Scientist: The target is a PaaI family thioesterase from Alcaligenaceae: MTDVPETPINMPNHDRPDVEAALAAAGWRRLNGGTFMNHIGPLWTTKDEADWRYGLQADARHLNPAGQVHGGVLQTLIDHVLSLVAWRAVDRRACITLHTDSQFLSGVSSGEFIEAHATETHRTRGMIFMRGSLAVGTRPVLHAQGIFKILSDRNGDNARHITPSV

The starting nanobody, numbered sequentially, is: QVQLQESGGGSVQAGGSLRLSCVASGSFSDFEILDWYRQAPGKQRELVAGIEAGGFPSYGDFVKGRFTISRDNAKNTVYLQMDSLKPEDTAVYYCAALGEFFYGAPDKYWGHGTQVTVSS

Structure prediction before any mutation:
Amino acid sequence: MTDVPETPINMPNHDRPDVEAALAAAGWRRLNGGTFMNHIGPLWTTKDEADWRYGLQADARHLNPAGQVHGGVLQTLIDHVLSLVAWRAVDRRACITLHTDSQFLSGVSSGEFIEAHATETHRTRGMIFMRGSLAVGTRPVLHAQGIFKILSDRNGDNARHITPSV
Amino acid sequence: QVQLQESGGGSVQAGGSLRLSCVASGSFSDFEILDWYRQAPGKQRELVAGIEAGGFPSYGDFVKGRFTISRDNAKNTVYLQMDSLKPEDTAVYYCAALGEFFYGAPDKYWGHGTQVTVSS
Repeated sequence: MTDVPETPINMPNHDRPDVEAALAAAGWRRLNGGTFMNHIGPLWTTKDEADWRYGLQADARHLNPAGQVHGGVLQTLIDHVLSLVAWRAVDRRACITLHTDSQFLSGVSSGEFIEAHATETHRTRGMIFMRGSLAVGTRPVLHAQGIFKILSDRNGDNARHITPSV
Repeated sequence: QVQLQESGGGSVQAGGSLRLSCVASGSFSDFEILDWYRQAPGKQRELVAGIEAGGFPSYGDFVKGRFTISRDNAKNTVYLQMDSLKPEDTAVYYCAALGEFFYGAPDKYWGHGTQVTVSS
């Protein structure tokens, strides 16, 4: 019997202040990943010397009926991180996924922090090739590869002005 | 809803300097990225400089160390210091903010722009 049961995680609109405080003390901050990613998030980010790192705190929202993090959640996380790192690499030009491939290596339990990392492996004029991984500590969770199309900077430039509210 | 207002544009001789400011009606802590873009007549809008929430700046290749982006969170203001200005820098300069990472087709909040004119 452990000391005290963990706080229930199946209340997705209530953050774990102890978890947030620990992540902040370790240099992580919440990252606004957009509508879909925020539903499974928050996504966390930090930057060490040259590299951005990302993470997701697993909780009850993410679990399959067997009590492990759903493979679809892991795939969403790595797709987002591959895309984000690609986007940074190409000077914030939009990137769209053409292909991803993943090997699922081990399961993840609620309460574990999943770290994600991605790096560019190759680039052409219109495409960027990526490799990424998910891990819990030193335990590998997933390896992935991705191919992304690099879009023109013309998208969305003058179509969205800030509209006064009220 | 956030409003962005640029100021500091004007006319200057080549070699001169200007400092652009962009003030937000909301808090800058709500934005992941704050950018300066420019658009010359007949040309595509291009990124001049950006600064991420962690304070990390980036610059377009044409800047070559001549411009500096900075932010003052207490004043909800982002600055673009432009030195060694060239006639090629003549453009409307726009402030932009991105409240979330959105790698597909990012939606940005845009200011109205400020004209910078550099005469030879």

Colleague: All structures and binding outcomes here are computational estimates, not measurements.

Scientist: What happens to binding with F56I and F101A?

Colleague: It likely goes down, so the starting design stays. F56 in CDR2 lies against target K47 and W52, and F101 in CDR3 against target L31, L84 and W87. The variant has no reliable pose, and neither replacement can be blamed alone.

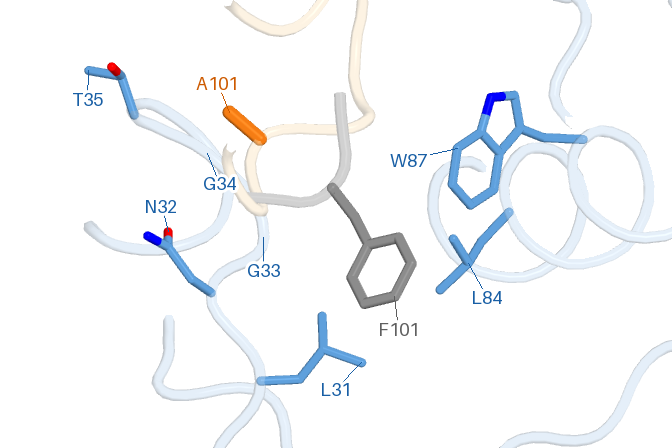
F101A is overlaid on the earlier pose near target L31, L84 and W87, with the old side chain gray, the new orange and target residues blue. The close-ups each come from a single predicted structure, whose polar contacts are dashed; only those that persist from model to model count as bonds in the text.

Scientist: Is the interaction likely to be reinforced by E52W?

Colleague: No, likely undermined. Binder E52 forms salt bridges with target R88 and R92. Tryptophan cannot, and may be too bulky here, though its placement is uncertain.

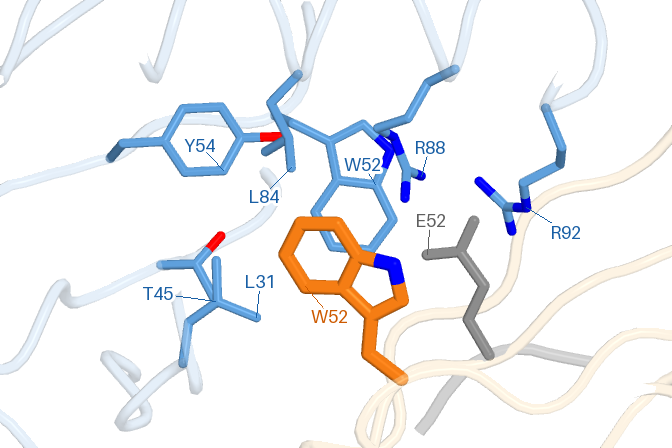
E52W is shown near target W52, R88 and R92.

Scientist: What's the verdict on E100S, Y103P and G104E?

Colleague: Favorable: stronger predicted binding, so all three carry forward. S100 still touches target N32. P103 gives up tyrosine's hydrogen bond to target D79 but nestles against target S83, L84 and W87, bonding backbone to backbone with target C95. E104 reaches target I96. Proline may steady CDR3, though its contribution isn't isolated.

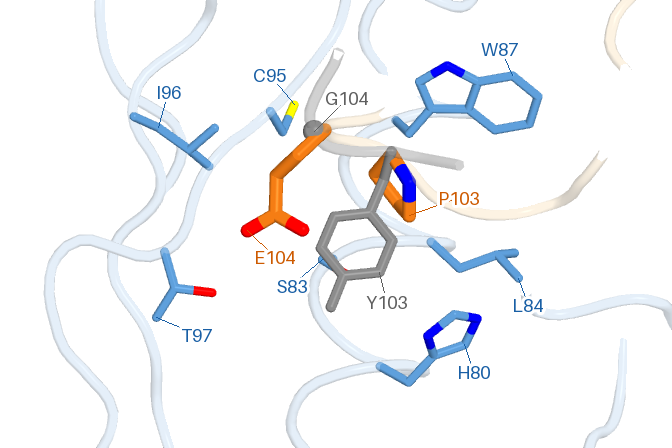
Y103P and G104E are shown near target S83, W87, C95 and I96.

Scientist: Is E32K with I33L worse than the best design so far?

Colleague: Yes, predicted to be far worse, with no dependable pose. In CDR1, E32 pairs with target R29, and I33 rests on target W87 and R92. Lysine may repel that first arginine, and leucine's different branching could also matter.

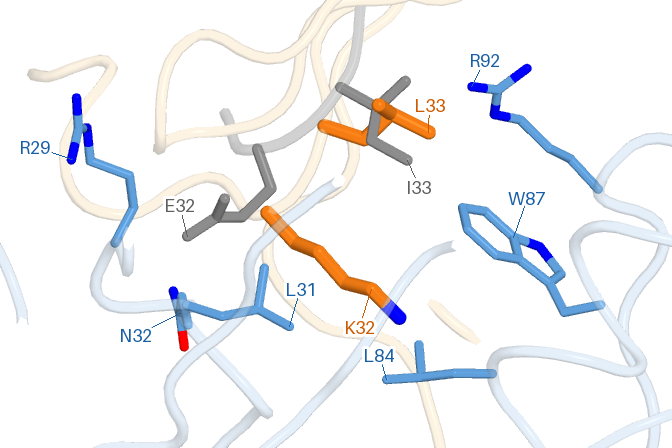
E32K and I33L are shown near target R29, W87 and R92.

Scientist: What would you anticipate from K108V?

Colleague: Essentially no predicted change, so K108 stays. Lysine and valine both only graze target R160, suggesting little is at stake in this pose.

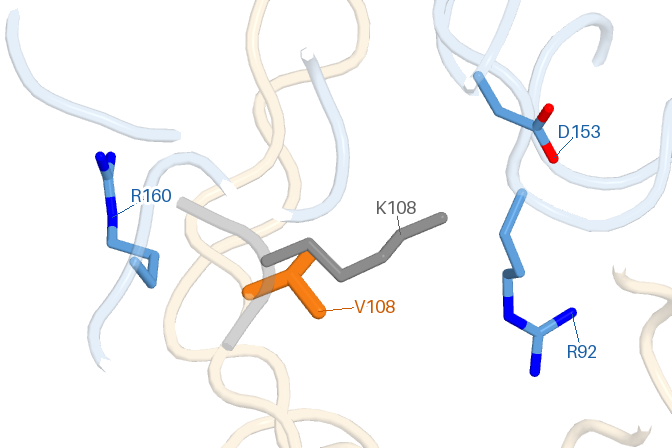
K108V is shown near target R92 and R160.

Scientist: What happens with E32S and E104L?

Colleague: Binding likely drops sharply, and no trustworthy pose emerges. Serine cannot keep E32's salt bridge to target R29, while leucine removes a charge beside target I96. Either could be responsible.

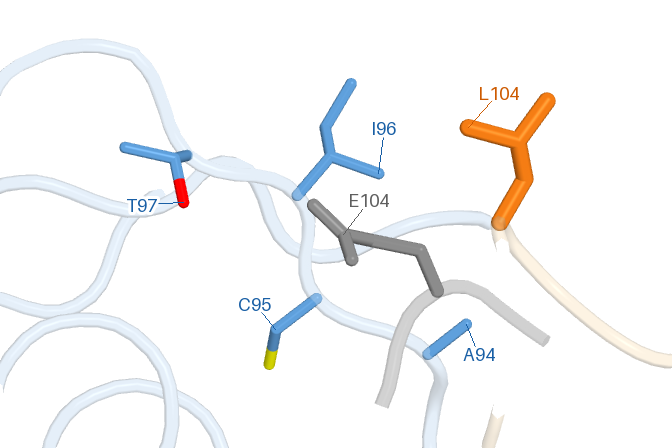
E104L is overlaid on the earlier pose near target I96 and T97.

Scientist: Are F101N and Y109D likely to reinforce the interaction?

Colleague: No, they likely undermine it. Polar asparagine may suit F101's hydrophobic surroundings poorly, whereas Y109 only brushes target R160. Without a reliable pose, that remains a guess.

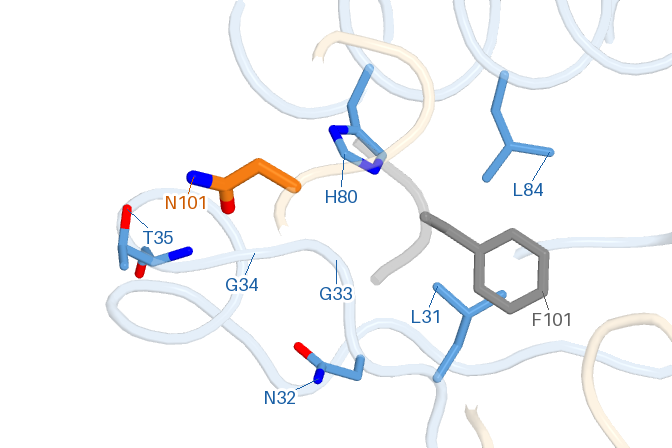
F101N is overlaid on the earlier pose near target L31, H80 and L84.

Scientist: What's the verdict on L98R with F101E?

Colleague: Unfavorable: much weaker predicted binding. Binder L98 and F101 both lean on target W87. The variant can't be placed confidently, but burying charges in that hydrophobic patch is plausibly costly.

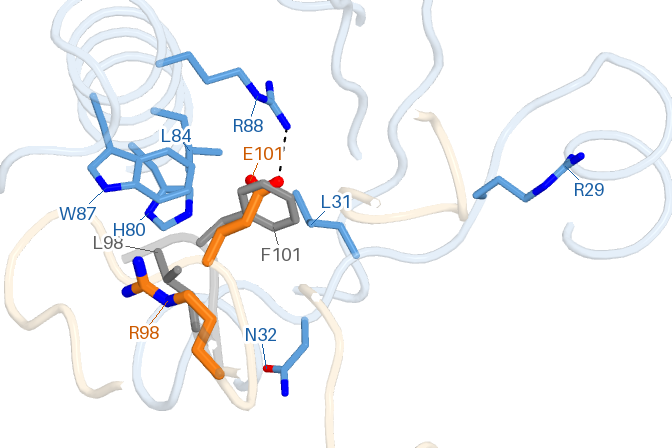
L98R and F101E are shown near target L31, L84 and W87.

Scientist: Is F101A alone worse than the best design so far?

Colleague: No, it's predicted to be better, and is kept. Alanine loses contact with target H80, L84 and W87, yet still touches target L31 and keeps the backbone bond to target N32. The contacts don't explain the gain. Its earlier failure may reflect F56I or the different CDR3.

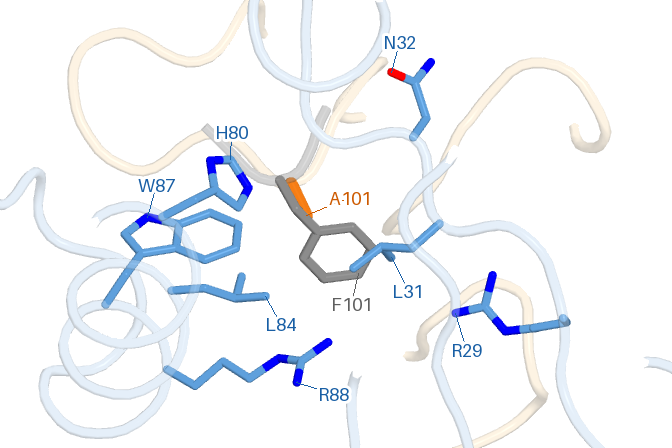
F101A is shown near target L31, N32 and W87.

Scientist: What would you expect from E52Y and G54D?

Colleague: A predicted improvement, and both carry forward. Y52 exchanges a salt bridge for hydrogen bonds to target R88 and R92, and adds packing against target L31. D54 pairs with target R29, which binder E32 releases as the pose shifts. Either the added packing or the new pairing could help.

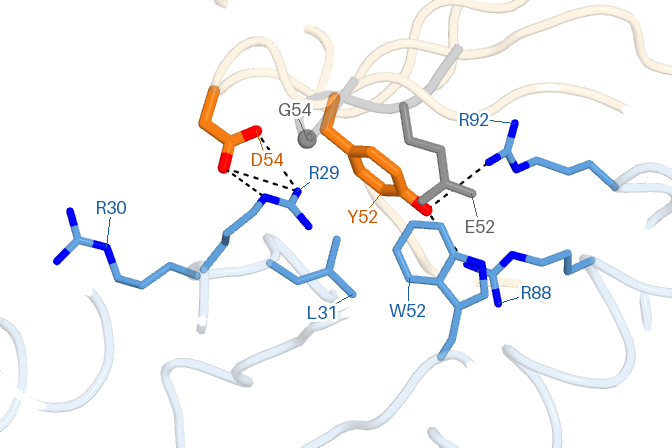
E52Y and G54D are shown near target R29, L31, R88 and R92.

Scientist: What happens with D35W, S100N and F102T?

Colleague: Binding likely falls steeply, leaving no credible pose. Tryptophan removes D35's salt bridge to target R92, a plausible cause, but S100's contact with target N32 and F102's with target H80 may also suffer.

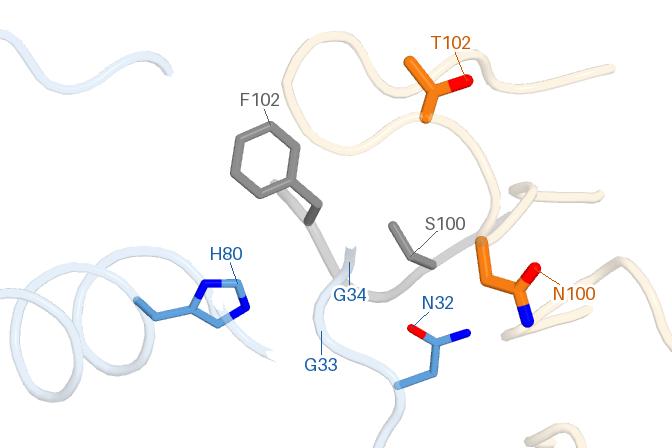
S100N and F102T are overlaid on the earlier pose near target N32 and H80.

Scientist: Do F56D and E104S reinforce the interaction?

Colleague: No, they likely weaken it greatly. F56 lies against target R29 and W52, whereas aspartate hardly reaches the surface. Serine loses E104's packing with target I96 and hydrogen bond to target T97. The pose shifts, and these losses seem to outweigh any relief from E104's repulsion by target D79.

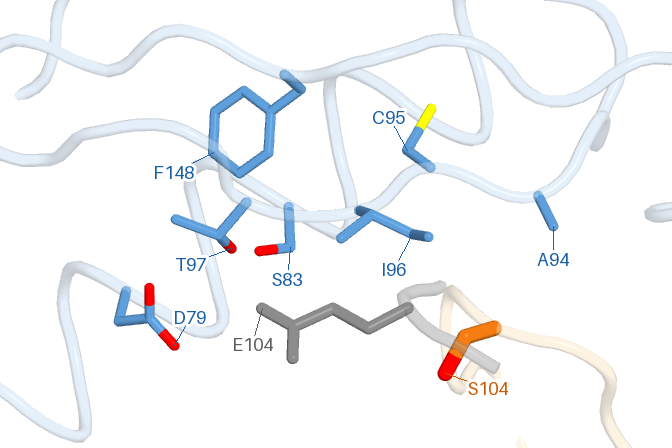
E104S is shown near target D79, I96 and T97.

Scientist: What's the verdict on S58D and F102D?

Colleague: Favorable: stronger predicted binding, and both are kept. S58 made little contact, but in a shifted pose D58 meets target W52 and forms salt bridges with target R88 and R92. D102 largely gives up phenylalanine's contact with target H80. The bridges probably help, though neither replacement appears alone.

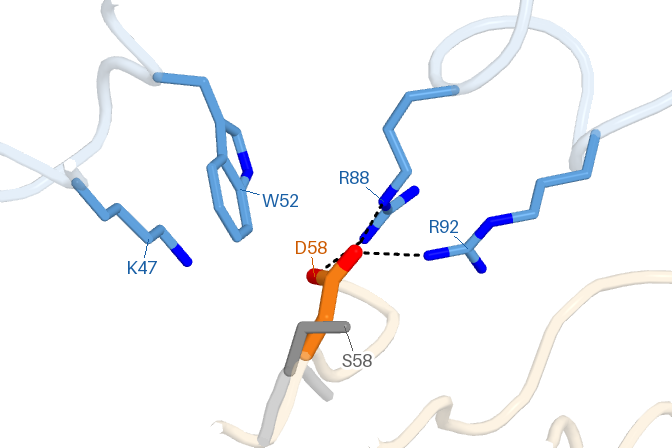
S58D is shown near target W52, R88 and R92.

Scientist: Is Y52H with K108E worse than the best design so far?

Colleague: Yes, far worse in the prediction. Histidine loses tyrosine's packing against target L31 and hydrogen bonds to target R88 instead of R92. K108 by now bonds to target R92's backbone, while glutamate finds no steady partner. The pose moves, and binder D58 loses its bridge to that arginine too, perhaps compounding the damage.

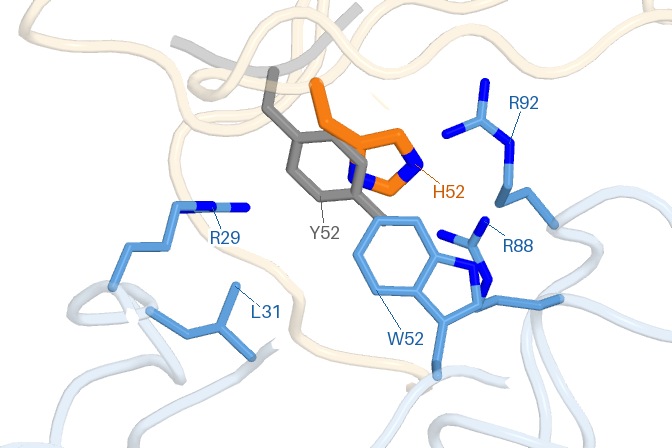
Y52H is shown near target L31, R88 and R92.

Scientist: What would you anticipate from D54Q and Y109F?

Colleague: A predicted decline. Glutamine trades the salt bridge with target R29 for a hydrogen bond to target R30's backbone, and the pose shifts. Neither residue at binder position 109 holds a steady contact, so the lost charge seems the likelier cause.

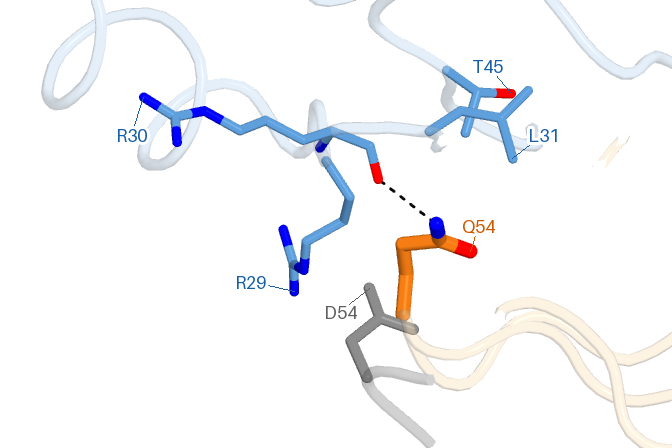
D54Q is shown near target R29 and R30.

Scientist: Which design is best overall?

Colleague: The one combining E52Y, G54D, S58D, E100S, F101A, F102D, Y103P and G104E, predicted to bind far better than the start: QVQLQESGGGSVQAGGSLRLSCVASGSFSDFEILDWYRQAPGKQRELVAGIYADGFPDYGDFVKGRFTISRDNAKNTVYLQMDSLKPEDTAVYYCAALGSADPEAPDKYWGHGTQVTVSS

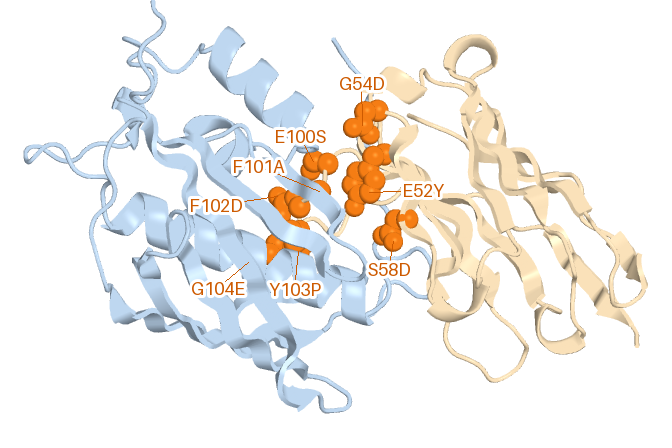
The final complex shows the target pale blue, the binder pale orange and the changed side chains as orange spheres.

Scientist: What does this target want from a binder?

Colleague: The predictions favor acidic side chains facing its arginines: binder D54 at target R29, and binder D35 and D58 around target R92 and R88. They also favor aromatic binder Y52 and F56 against target W52, and nonpolar binder I33, L98 and P103 against target W87. In CDR3, small A101 and rigid P103 offer backbone hydrogen bonds, while E104 contacts target I96.

The predictions discourage tryptophan at binder position 52. Less certainly, because the replacements come in groups, they discourage polar or charged residues at binder positions 98 and 101, and giving up binder E32, D35, Y52, D54, F56 or E104.